# Side-chain swaps in an antibody Fv against a flavin reductase

A methionine on an exposed helix marked the target site on this flavin reductase from Micromonosporaceae. It lay in a strip of nonpolar side chains bordered by glutamates, and the binder facing it was an antibody Fv.

Target sequence: MTGLDDVLHVPVRPVWSCSGCGPQVDWPCGYARAELTANLDPISRSMYAAERMVEAIADLPDEATPGDLFTRFLAWTRRAAR

Starting design: VH: QVQLQESGPGLVKPSETLSLTCTVSGFSVRYQLWHWVRQAPGKGLEWLGVILSEYLILYNTPFTSRLTISVDTSKNQFSLKLSSVTAADTAVYYCARGYQGAFDHWGQGTLVTVSS VL: EIVLTQSPDFQSVTPKEKVTITCRASQSVGNNLHWYQQKPDQSPKLLIKHASTLESGIPSRFSGSGSGTDFTLTINSLEAEDAATYYCQQGFSYPITFGQGTKLEIK

Folding the sequences together gives this model.
Amino acid sequence: MTGLDDVLHVPVRPVWSCSGCGPQVDWPCGYARAELTANLDPISRSMYAAERMVEAIADLPDEATPGDLFTRFLAWTRRAAR
Amino acid sequence: QVQLQESGPGLVKPSETLSLTCTVSGFSVRYQLWHWVRQAPGKGLEWLGVILSEYLILYNTPFTSRLTISVDTSKNQFSLKLSSVTAADTAVYYCARGYQGAFDHWGQGTLVTVSS
Amino acid sequence: EIVLTQSPDFQSVTPKEKVTITCRASQSVGNNLHWYQQKPDQSPKLLIKHASTLESGIPSRFSGSGSGTDFTLTINSLEAEDAATYYCQQGFSYPITFGQGTKLEIK
């Protein structure tokens, strides 16, 4: 996934912060969501997000429920763009 | 550590429903991307669909009207139902774990024959 | 839908020689391209993930290269046990697709 501003907004595992926004911002950040929405069709975007959610469940087992991770990682991929 | 095992009837009559179950050990069925893939005799591999618990279910386009994939958390299993089968549905059916875009664990496969 | 085309469809090869199998994608899949080995009556086995990463337990004679649309699987010194059908698979875009397969036989 190529960034529009030459700054990559990718997850920093295992903490799942955003590489471009810094350690206090959770991935996916607003820039990451915008890039995924711009570059992937809705189904492919949801699959990308689901792959990341599975990784995050393994990295963050005691910090959030699977439902919390669904909200953070996957739910936003199904909203209409505006 | 993840182990997958397909089970179900090996013979199904045309127009009926093919039903298979994959038993998962080593992980909860709720926390991985579980796929079904099939292979007709002498042919290549065809992806059927994927499930991540109640959070995501996707089917390959030709199967959207006939295919149901589901999870049974109490038995740590996921299942496939394919309705209105024909001889074209004769294949070895595999369950598989998806991770980072690849299939790193596969069941042994089970042959299902559609015949009168 | 992304079509993966493998070459060759079939190859008969002498042991200890180098084998090259290619996979071409109809559009870019980045590095999300994976290779499998399947022997008769067996499940596919993951060999190479993400174009070039060797799966644990796979002999080092196997290697992969490429990105985007053009990918190569290489077996540097063919063993008799490498007789199998080889598949590429992309995980970049829905639906997930496989190449048509390359059957490799040993002379």
């Amino acid at each position: 996934m190529t960034g529009l501003d030459d700054v990559l907004h990718v997850p920093v595992r295992p903490v799942w912060s955003c590489s471009g926004c810094g350690p206090q911002v959770d991935w996916p950040c607003g820039y990451a969501r915008a890039e995924l929405t711009a570059n992937l069709d809705p189904i492919s975007r949801s699959m990308y997000a689901a792959e990341r959610m599975v990784e995050a469940i393994a990295d963050l087992p005691d910090e959030a429920t699977p439902g919390d991770l669904f909200t953070r990682f996957l739910a936003w991929t199904r909203r209409a763009a505006r | 550590q993840v182990q997958l095992q397909e089970s179900g009837p090996g013979l199904v009559k045309p127009s009926e429903t093919l039903s298979l179950t994959c038993t998962v050990s080593g992980f909860s069925v709720r926390y991985q991307l579980w796929h079904w893939v099939r292979q007709a005799p002498g042919k290549g591999l065809e992806w059927l669909g994927v499930i991540l618990s109640e959070y995501l279910i996707l089917y390959n386009t030709p199967f959207t009207s006939r295919l149901t994939i589901s999870v049974d958390t109490s038995k740590n299993q996921f299942s496939l139902k394919l309705s209105s089968v024909t001889a074209a549905d004769t294949a070895v059916y595999y369950c598989a774990r998806g991770y980072q875009g690849a299939f790193d664990h596969w069941g042994q496969g089970t042959l299902v024959t559609v015949s009168s | 839908e992304i079509v993966l085309t493998q070459s060759p469809d079939f190859q008969s090869v002498t042991p200890k020689e180098k084998v090259t199998i290619t996979c071409r994608a109809s559009q870019s899949v980045g590095n999300n391209l994976h290779w499998y080995q399947q022997k008769p009556d067996q499940s596919p086995k993951l060999l190479i993930k993400h174009a070039s990463t060797l799966e644990s337990g796979i002999p080092s004679r196997f290697s992969g290269s490429g990105s985007g649309t053009d990918f190569t699987l290489t077996i540097n010194s063919l063993e008799a046990e490498d007789a199998a059908t080889y598949y590429c698979q992309q995980g970049f875009s829905y639906p997930i697709t496989f190449g048509q397969g390359t059957k490799l036989e040993i002379k």

Residues labelled heavy or light belong to the antibody and are numbered sequentially along each chain, not by an antibody scheme. All structures and changes in binding were predicted by computer rather than measured at the bench.

## Trial 1: heavy Y55W/L56Q

The starting design served as the first running best. In its CDR-H2, heavy Y55 lay against target M53, P66 and F70 and made a backbone hydrogen bond to R78, while heavy L56 only grazed the target. The Y55W/L56Q pair was predicted to weaken binding greatly. No reliable pose emerged, so any reason is an inference: the larger indole may not have fitted the tyrosine's space, or glutamine may have suited the largely nonpolar surroundings poorly.

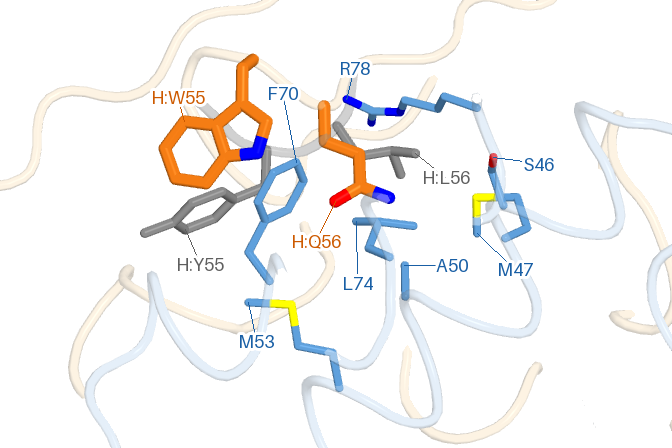
Heavy Y55W/L56Q is overlaid on the earlier pose near target M47, M53, F70 and R78, with old side chains gray, new ones orange and target residues blue. These views use one predicted model apiece and draw its polar contacts as dashes; the description keeps to bonds found in a majority of the models.

## Trial 2: heavy Y55G/Q100E

These swaps removed the ring of heavy Y55 and made an acid of heavy Q100, a CDR-H3 residue hydrogen-bonded to target E51 and E55. The calculation strongly disfavored the variant and could not place it with confidence. Glycine would leave the target's nonpolar patch uncovered, and glutamate would face two like charges. Either could have been responsible.

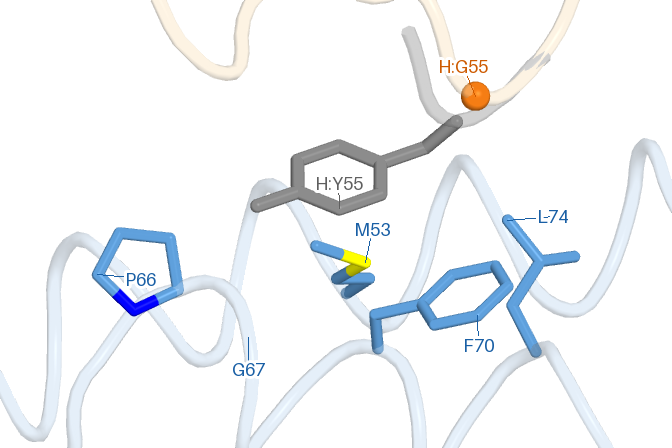
Heavy Y55G is superimposed on the earlier pose beside target M53, P66 and F70.

## Trial 3: heavy L52I/L56Y and light Y94Q

Before these swaps, heavy L52 in CDR-H2 rested on target V54, heavy L56 made only glancing contacts, and light Y94 in CDR-L3 covered target I43. A large loss of binding was predicted. The pose was uncertain, and the effects of altered branching, added bulk and a lost ring could not be separated.

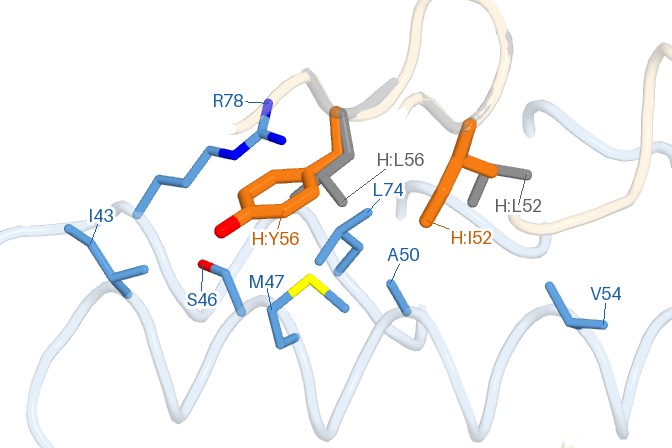
Heavy L52I/L56Y is laid onto the earlier pose near target M47, A50, V54 and L74.

## Trial 4: heavy Y31V/L33F/L58V

In CDR-H1, heavy Y31 touched target I57 and P66, and heavy L33 sat against target A50, E51 and V54. Heavy L58 in CDR-H2 met target I43 and M47. Swapping all three was strongly disfavored by the calculation, and no dependable complex resulted. All the new side chains were nonpolar, which suggests a problem of shape, such as crowding by phenylalanine or gaps left by valine.

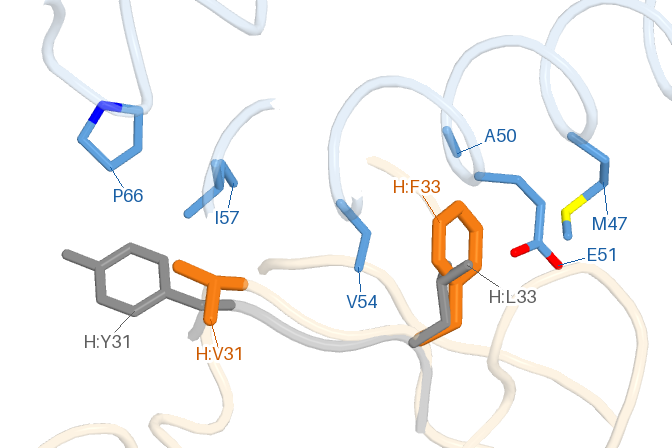
Heavy Y31V/L33F is overlaid on the earlier pose with target A50, E51, V54, I57 and P66.

## Trial 5: heavy L52Y

A single swap put tyrosine in place of heavy L52, the leucine against target V54. This alone was predicted to weaken binding sharply. Although the variant had no trustworthy pose, a long, rigid ring was probably hard to accommodate so close to the target helix.

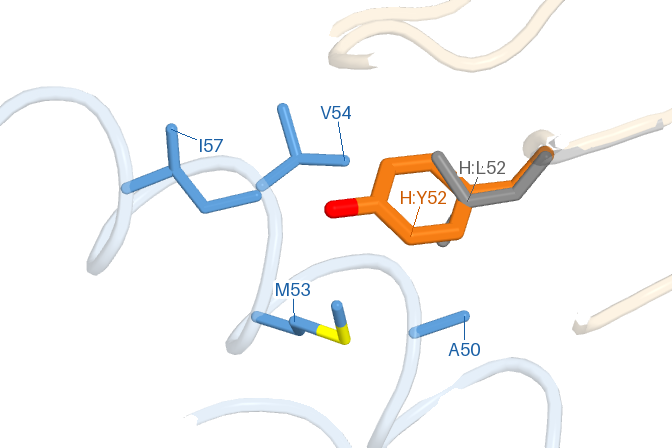
Heavy L52Y is placed on the earlier pose beside target A50, M53, V54 and I57.

## Trial 6: heavy Q32I

Heavy Q32 in CDR-H1, which merely brushed target V54, became isoleucine. Predicted binding fell steeply, and the complex could not be modelled reliably. So faint a contact does not explain the result; the glutamine may instead have supported the shape of its own loop.

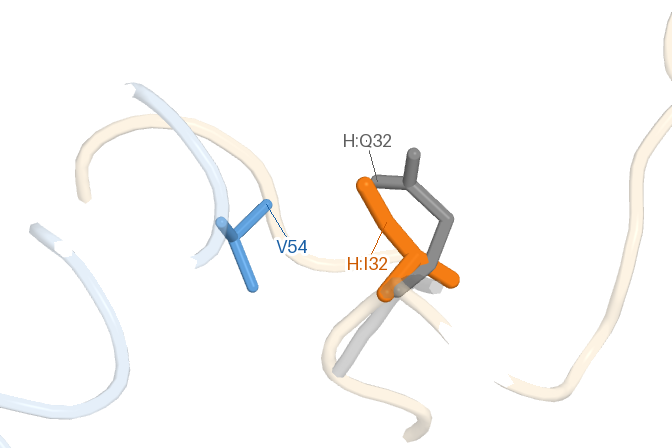
Heavy Q32I is shown next to target V54.

## Trial 7: heavy L33K

Lysine replaced heavy L33, which contacted target A50, E51 and V54. The swap was heavily disfavored by the calculation, leaving no credible pose. Lysine can pair with glutamate, but here the cost of burying a charge beside alanine and valine probably outweighed any attraction to target E51.

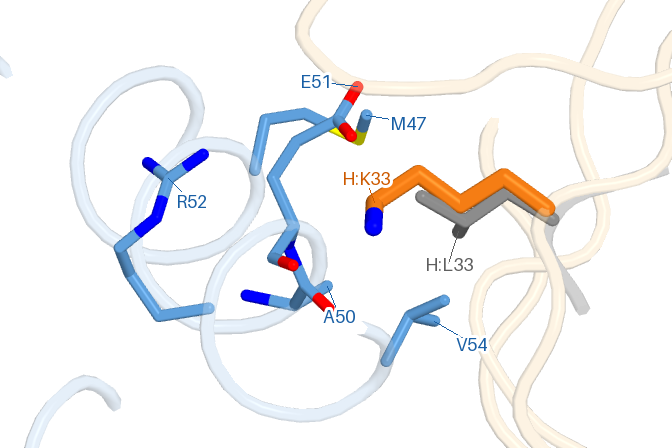
Heavy L33K is superimposed on the earlier pose among target M47, A50, E51 and V54.

## Trial 8: heavy G101N and light G91S

Two glycines acquired side chains. Heavy G101 in CDR-H3 had made a backbone hydrogen bond to target E51, whereas light G91 in CDR-L3 had no lasting contact with the target. Together the swaps were predicted to strengthen binding, and the variant became the running best. Heavy N101 kept the backbone bond, and light S91 still made no steady contact. The contacts thus left the gain unexplained, although replacing a glycine can restrain a flexible loop.

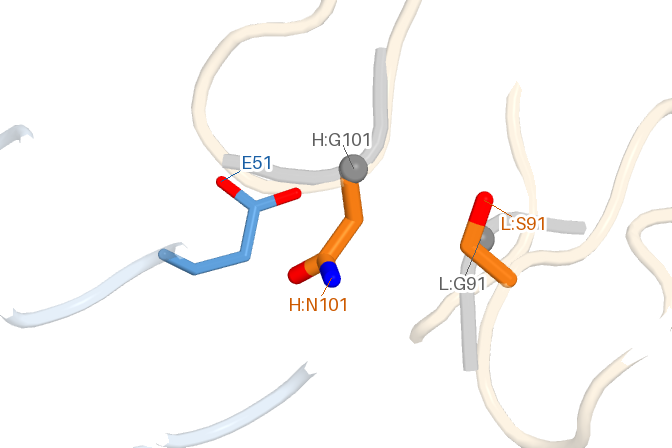
Heavy G101N and light G91S are drawn with target E51.

## Trial 9: heavy N101G

Heavy N101, bonded through its backbone to target E51, was returned to glycine while light S91 stayed. Predicted binding was essentially unchanged, so the running best kept its asparagine. The backbone bond persisted, and heavy L33 gained contact with target M47. Because this variant differed from the start only by light G91S, that swap probably accounted for the gain in trial 8.

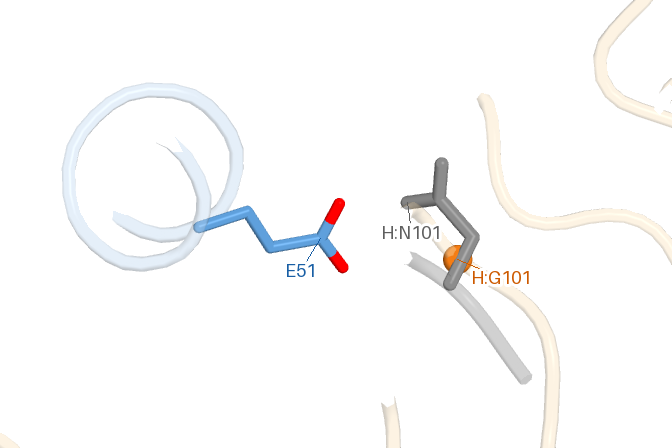
Heavy N101G appears beside target E51.

## Trial 10: heavy Y31V/Q100H and light S93T

In the running best, heavy Y31 touched target I57 and P66, heavy Q100 hydrogen-bonded to target E51 and E55, and light S93 in CDR-L3 skimmed target S44. The three swaps were disfavored by the calculation and were not kept. Heavy H100 preserved both bonds and leaned on target E55, while light T93 lightly touched target D41 and S44. Heavy V31 held target I57 but lost P66. That was the most visible loss, though it need not have been the cause.

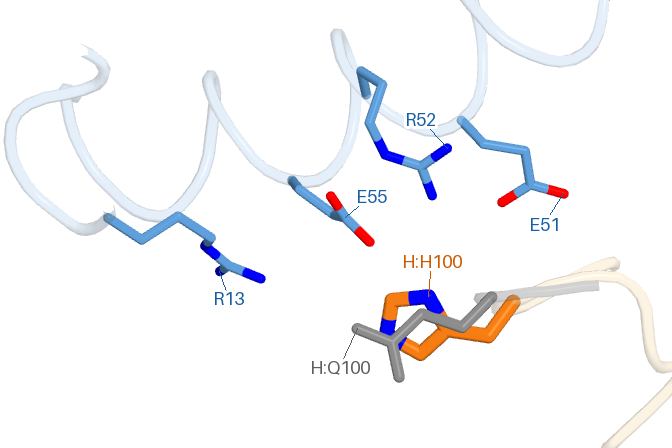
Heavy Q100H is shown among target R13, E51, R52 and E55.

## Trial 11: heavy Y55V/N101H

Heavy Y55 now lay against target M53, P66, G67 and F70, with hydrogen bonds to the G67 backbone and to R78. Heavy N101 bonded to target E51. Changing them to valine and histidine was predicted to weaken binding severely. No pose was convincing, but valine could hardly have spanned the patch that tyrosine covered. The histidine may also have contributed.

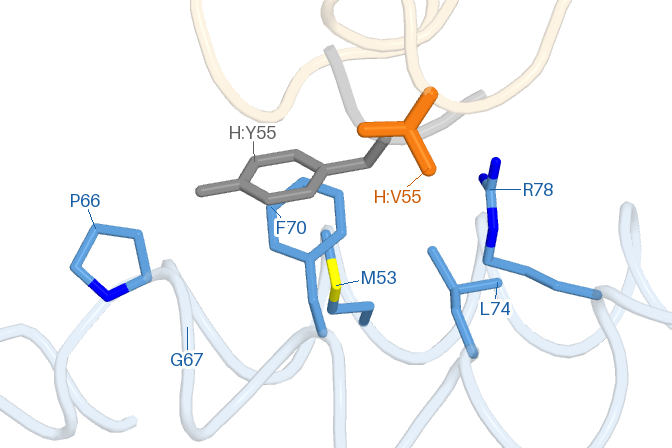
Heavy Y55V is drawn with target M53, P66, G67, F70 and R78.

## Trial 12: heavy V50Y and light S93N

Heavy V50 in CDR-H2 pressed against target M47, and light S93 scarcely reached target S44. The calculation strongly disfavored tyrosine and asparagine in their places and gave no settled binding geometry. Crowding of the methionine by the much larger tyrosine is plausible, although neither swap was tested alone.

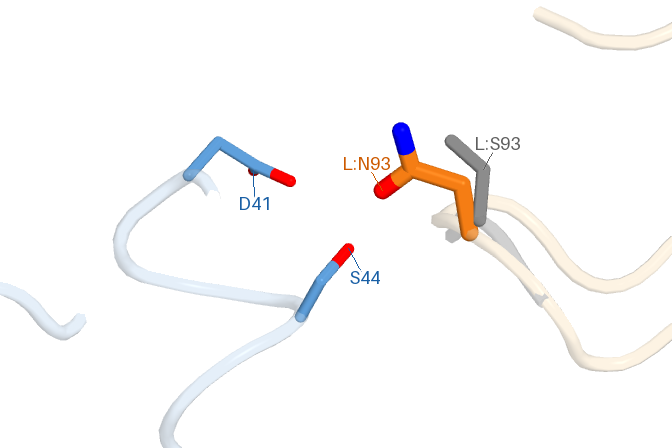
Light S93N is laid onto the earlier pose near target D41 and S44.

## Trial 13: light Y94M

Methionine replaced light Y94, whose ring covered target I43, S44 and M47 in the running best. This swap was favored by the calculation and carried forward. Light M94 retained those contacts and added a backbone hydrogen bond to target S44, while heavy L33 came into contact with target M47. The flexible nonpolar chain probably let the loop settle against the helix more comfortably than the ring had.

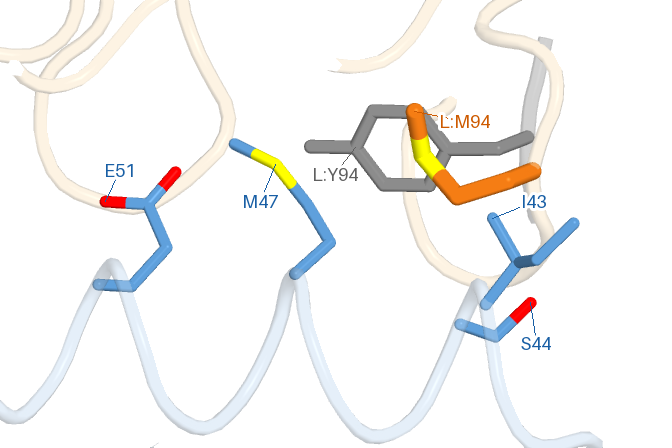
Light Y94M is shown against target I43, S44, M47 and E51.

## Trial 14: heavy S53G/N101G and light S93Q

Heavy S53 in CDR-H2 had no persistent target contact, heavy N101 made its backbone bond to target E51, and light S93 grazed target S44. The combined swaps were predicted to strengthen binding, and all three entered the running best. Heavy G53 stayed out of steady contact, heavy G101 kept the bond, and light Q93 brushed target D41 and S44. These contacts offer little explanation. The neutral result for heavy N101G in trial 9 points toward the other two swaps without distinguishing between them.

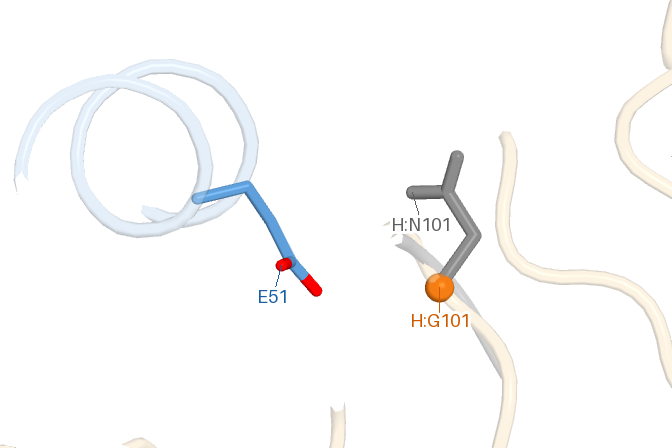
Heavy N101G is drawn with target E51.

## Trial 15: heavy Y31S and light F92M

Two aromatic residues were replaced: heavy Y31, on target I57 and P66, and light F92 in CDR-L3, on target L40. The calculation showed no clear preference, and the running best stood. Heavy S31 only skimmed target V54 and I57, light M92 shifted to target L4, and heavy Q100 lost its backbone bond to target E51. Meanwhile, heavy Y55 regained its contact and hydrogen bond with target G67, and light N32 met target T2. Gains and losses may have cancelled.

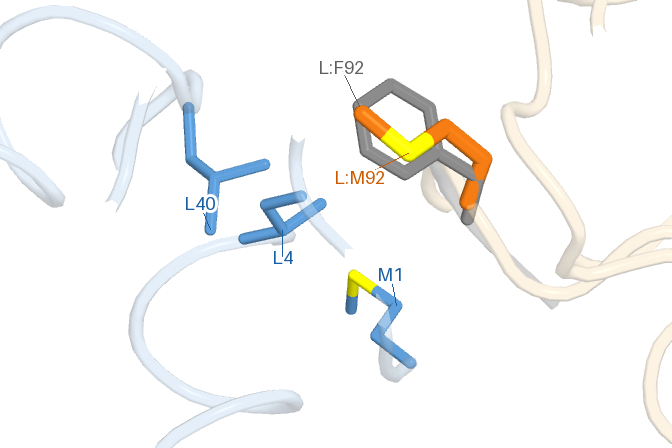
Light F92M appears with target M1, L4 and L40.

## Trial 16: heavy Y55I/Y99K

Heavy Y55 covered target M53, P66 and F70, while heavy Y99 in CDR-H3 rested on target V54. With isoleucine and lysine in their places, binding was predicted to be far weaker. Heavy I55 reached only target F70, and heavy K99 made no stable contact. Lost nonpolar packing at one or both positions was the likely reason.

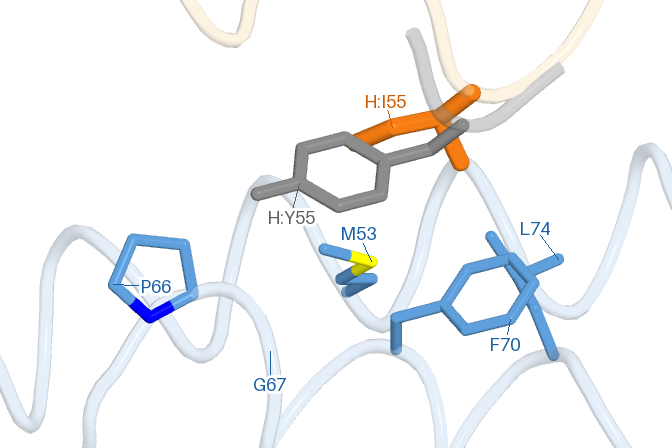
Heavy Y55I is shown beside target M53, P66 and F70.

## Trial 17: heavy V50W/Y55L

Tryptophan replaced heavy V50, next to target M47, and leucine replaced heavy Y55, next to target M53, P66 and F70. The pair was strongly disfavored by the calculation, which found no reliable pose. As in earlier trials, excess bulk at heavy 50 or loss of the tyrosine at heavy 55 could have spoiled the fit.

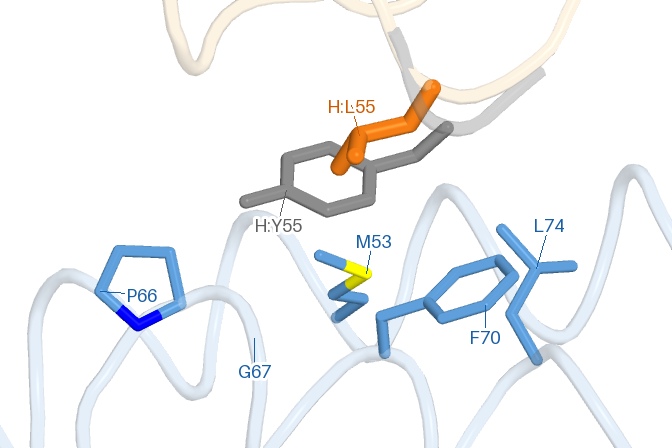
Heavy Y55L is overlaid on the earlier pose near target M53, P66 and F70.

## The best design

The variant from trial 14 was the best overall and was predicted to bind far more strongly than the start, with a confidently modelled interface. It carried heavy S53G and light G91S/S93Q/Y94M, heavy 101 having returned to glycine.

Final design: VH: QVQLQESGPGLVKPSETLSLTCTVSGFSVRYQLWHWVRQAPGKGLEWLGVILGEYLILYNTPFTSRLTISVDTSKNQFSLKLSSVTAADTAVYYCARGYQGAFDHWGQGTLVTVSS VL: EIVLTQSPDFQSVTPKEKVTITCRASQSVGNNLHWYQQKPDQSPKLLIKHASTLESGIPSRFSGSGSGTDFTLTINSLEAEDAATYYCQQSFQMPITFGQGTKLEIK

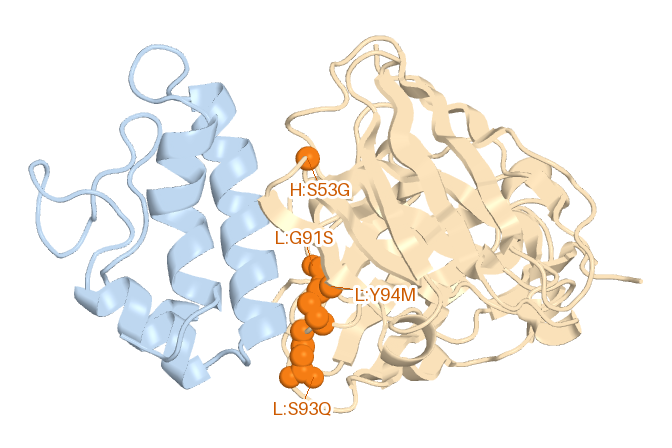
The whole final complex is shown with the target pale blue, the binder pale orange and side chains that differ from the start as orange spheres.

## What this target wants from a binder

The predictions favored medium-sized nonpolar side chains along the target helix from I43 to V54. Heavy L33, V50 and L58 and light M94 surrounded target M47, while heavy L52 and the ring of heavy Y99 covered target V54. Single swaps supported leucine over lysine at heavy 33, leucine over tyrosine at heavy 52, and methionine over tyrosine at light 94.

Tyrosine at heavy 55 appeared to suit the patch formed by target M53, P66 and F70. Every variant lacking it was strongly disfavored, although each carried another swap too. Target E51 and E55 were met by uncharged hydrogen-bond partners, heavy Q100 and the backbone of heavy 101, where glycine and asparagine served about equally. The rings at heavy 31 and light 92 could be replaced together at little predicted cost.

The predictions argued against charge or bulky rings among the aliphatic contacts and, less directly, against an acid facing the glutamates. They also favored glutamine over isoleucine at heavy 32 and, probably, serine over glycine at light 91, so loop residues with little target contact should not be assumed free to change.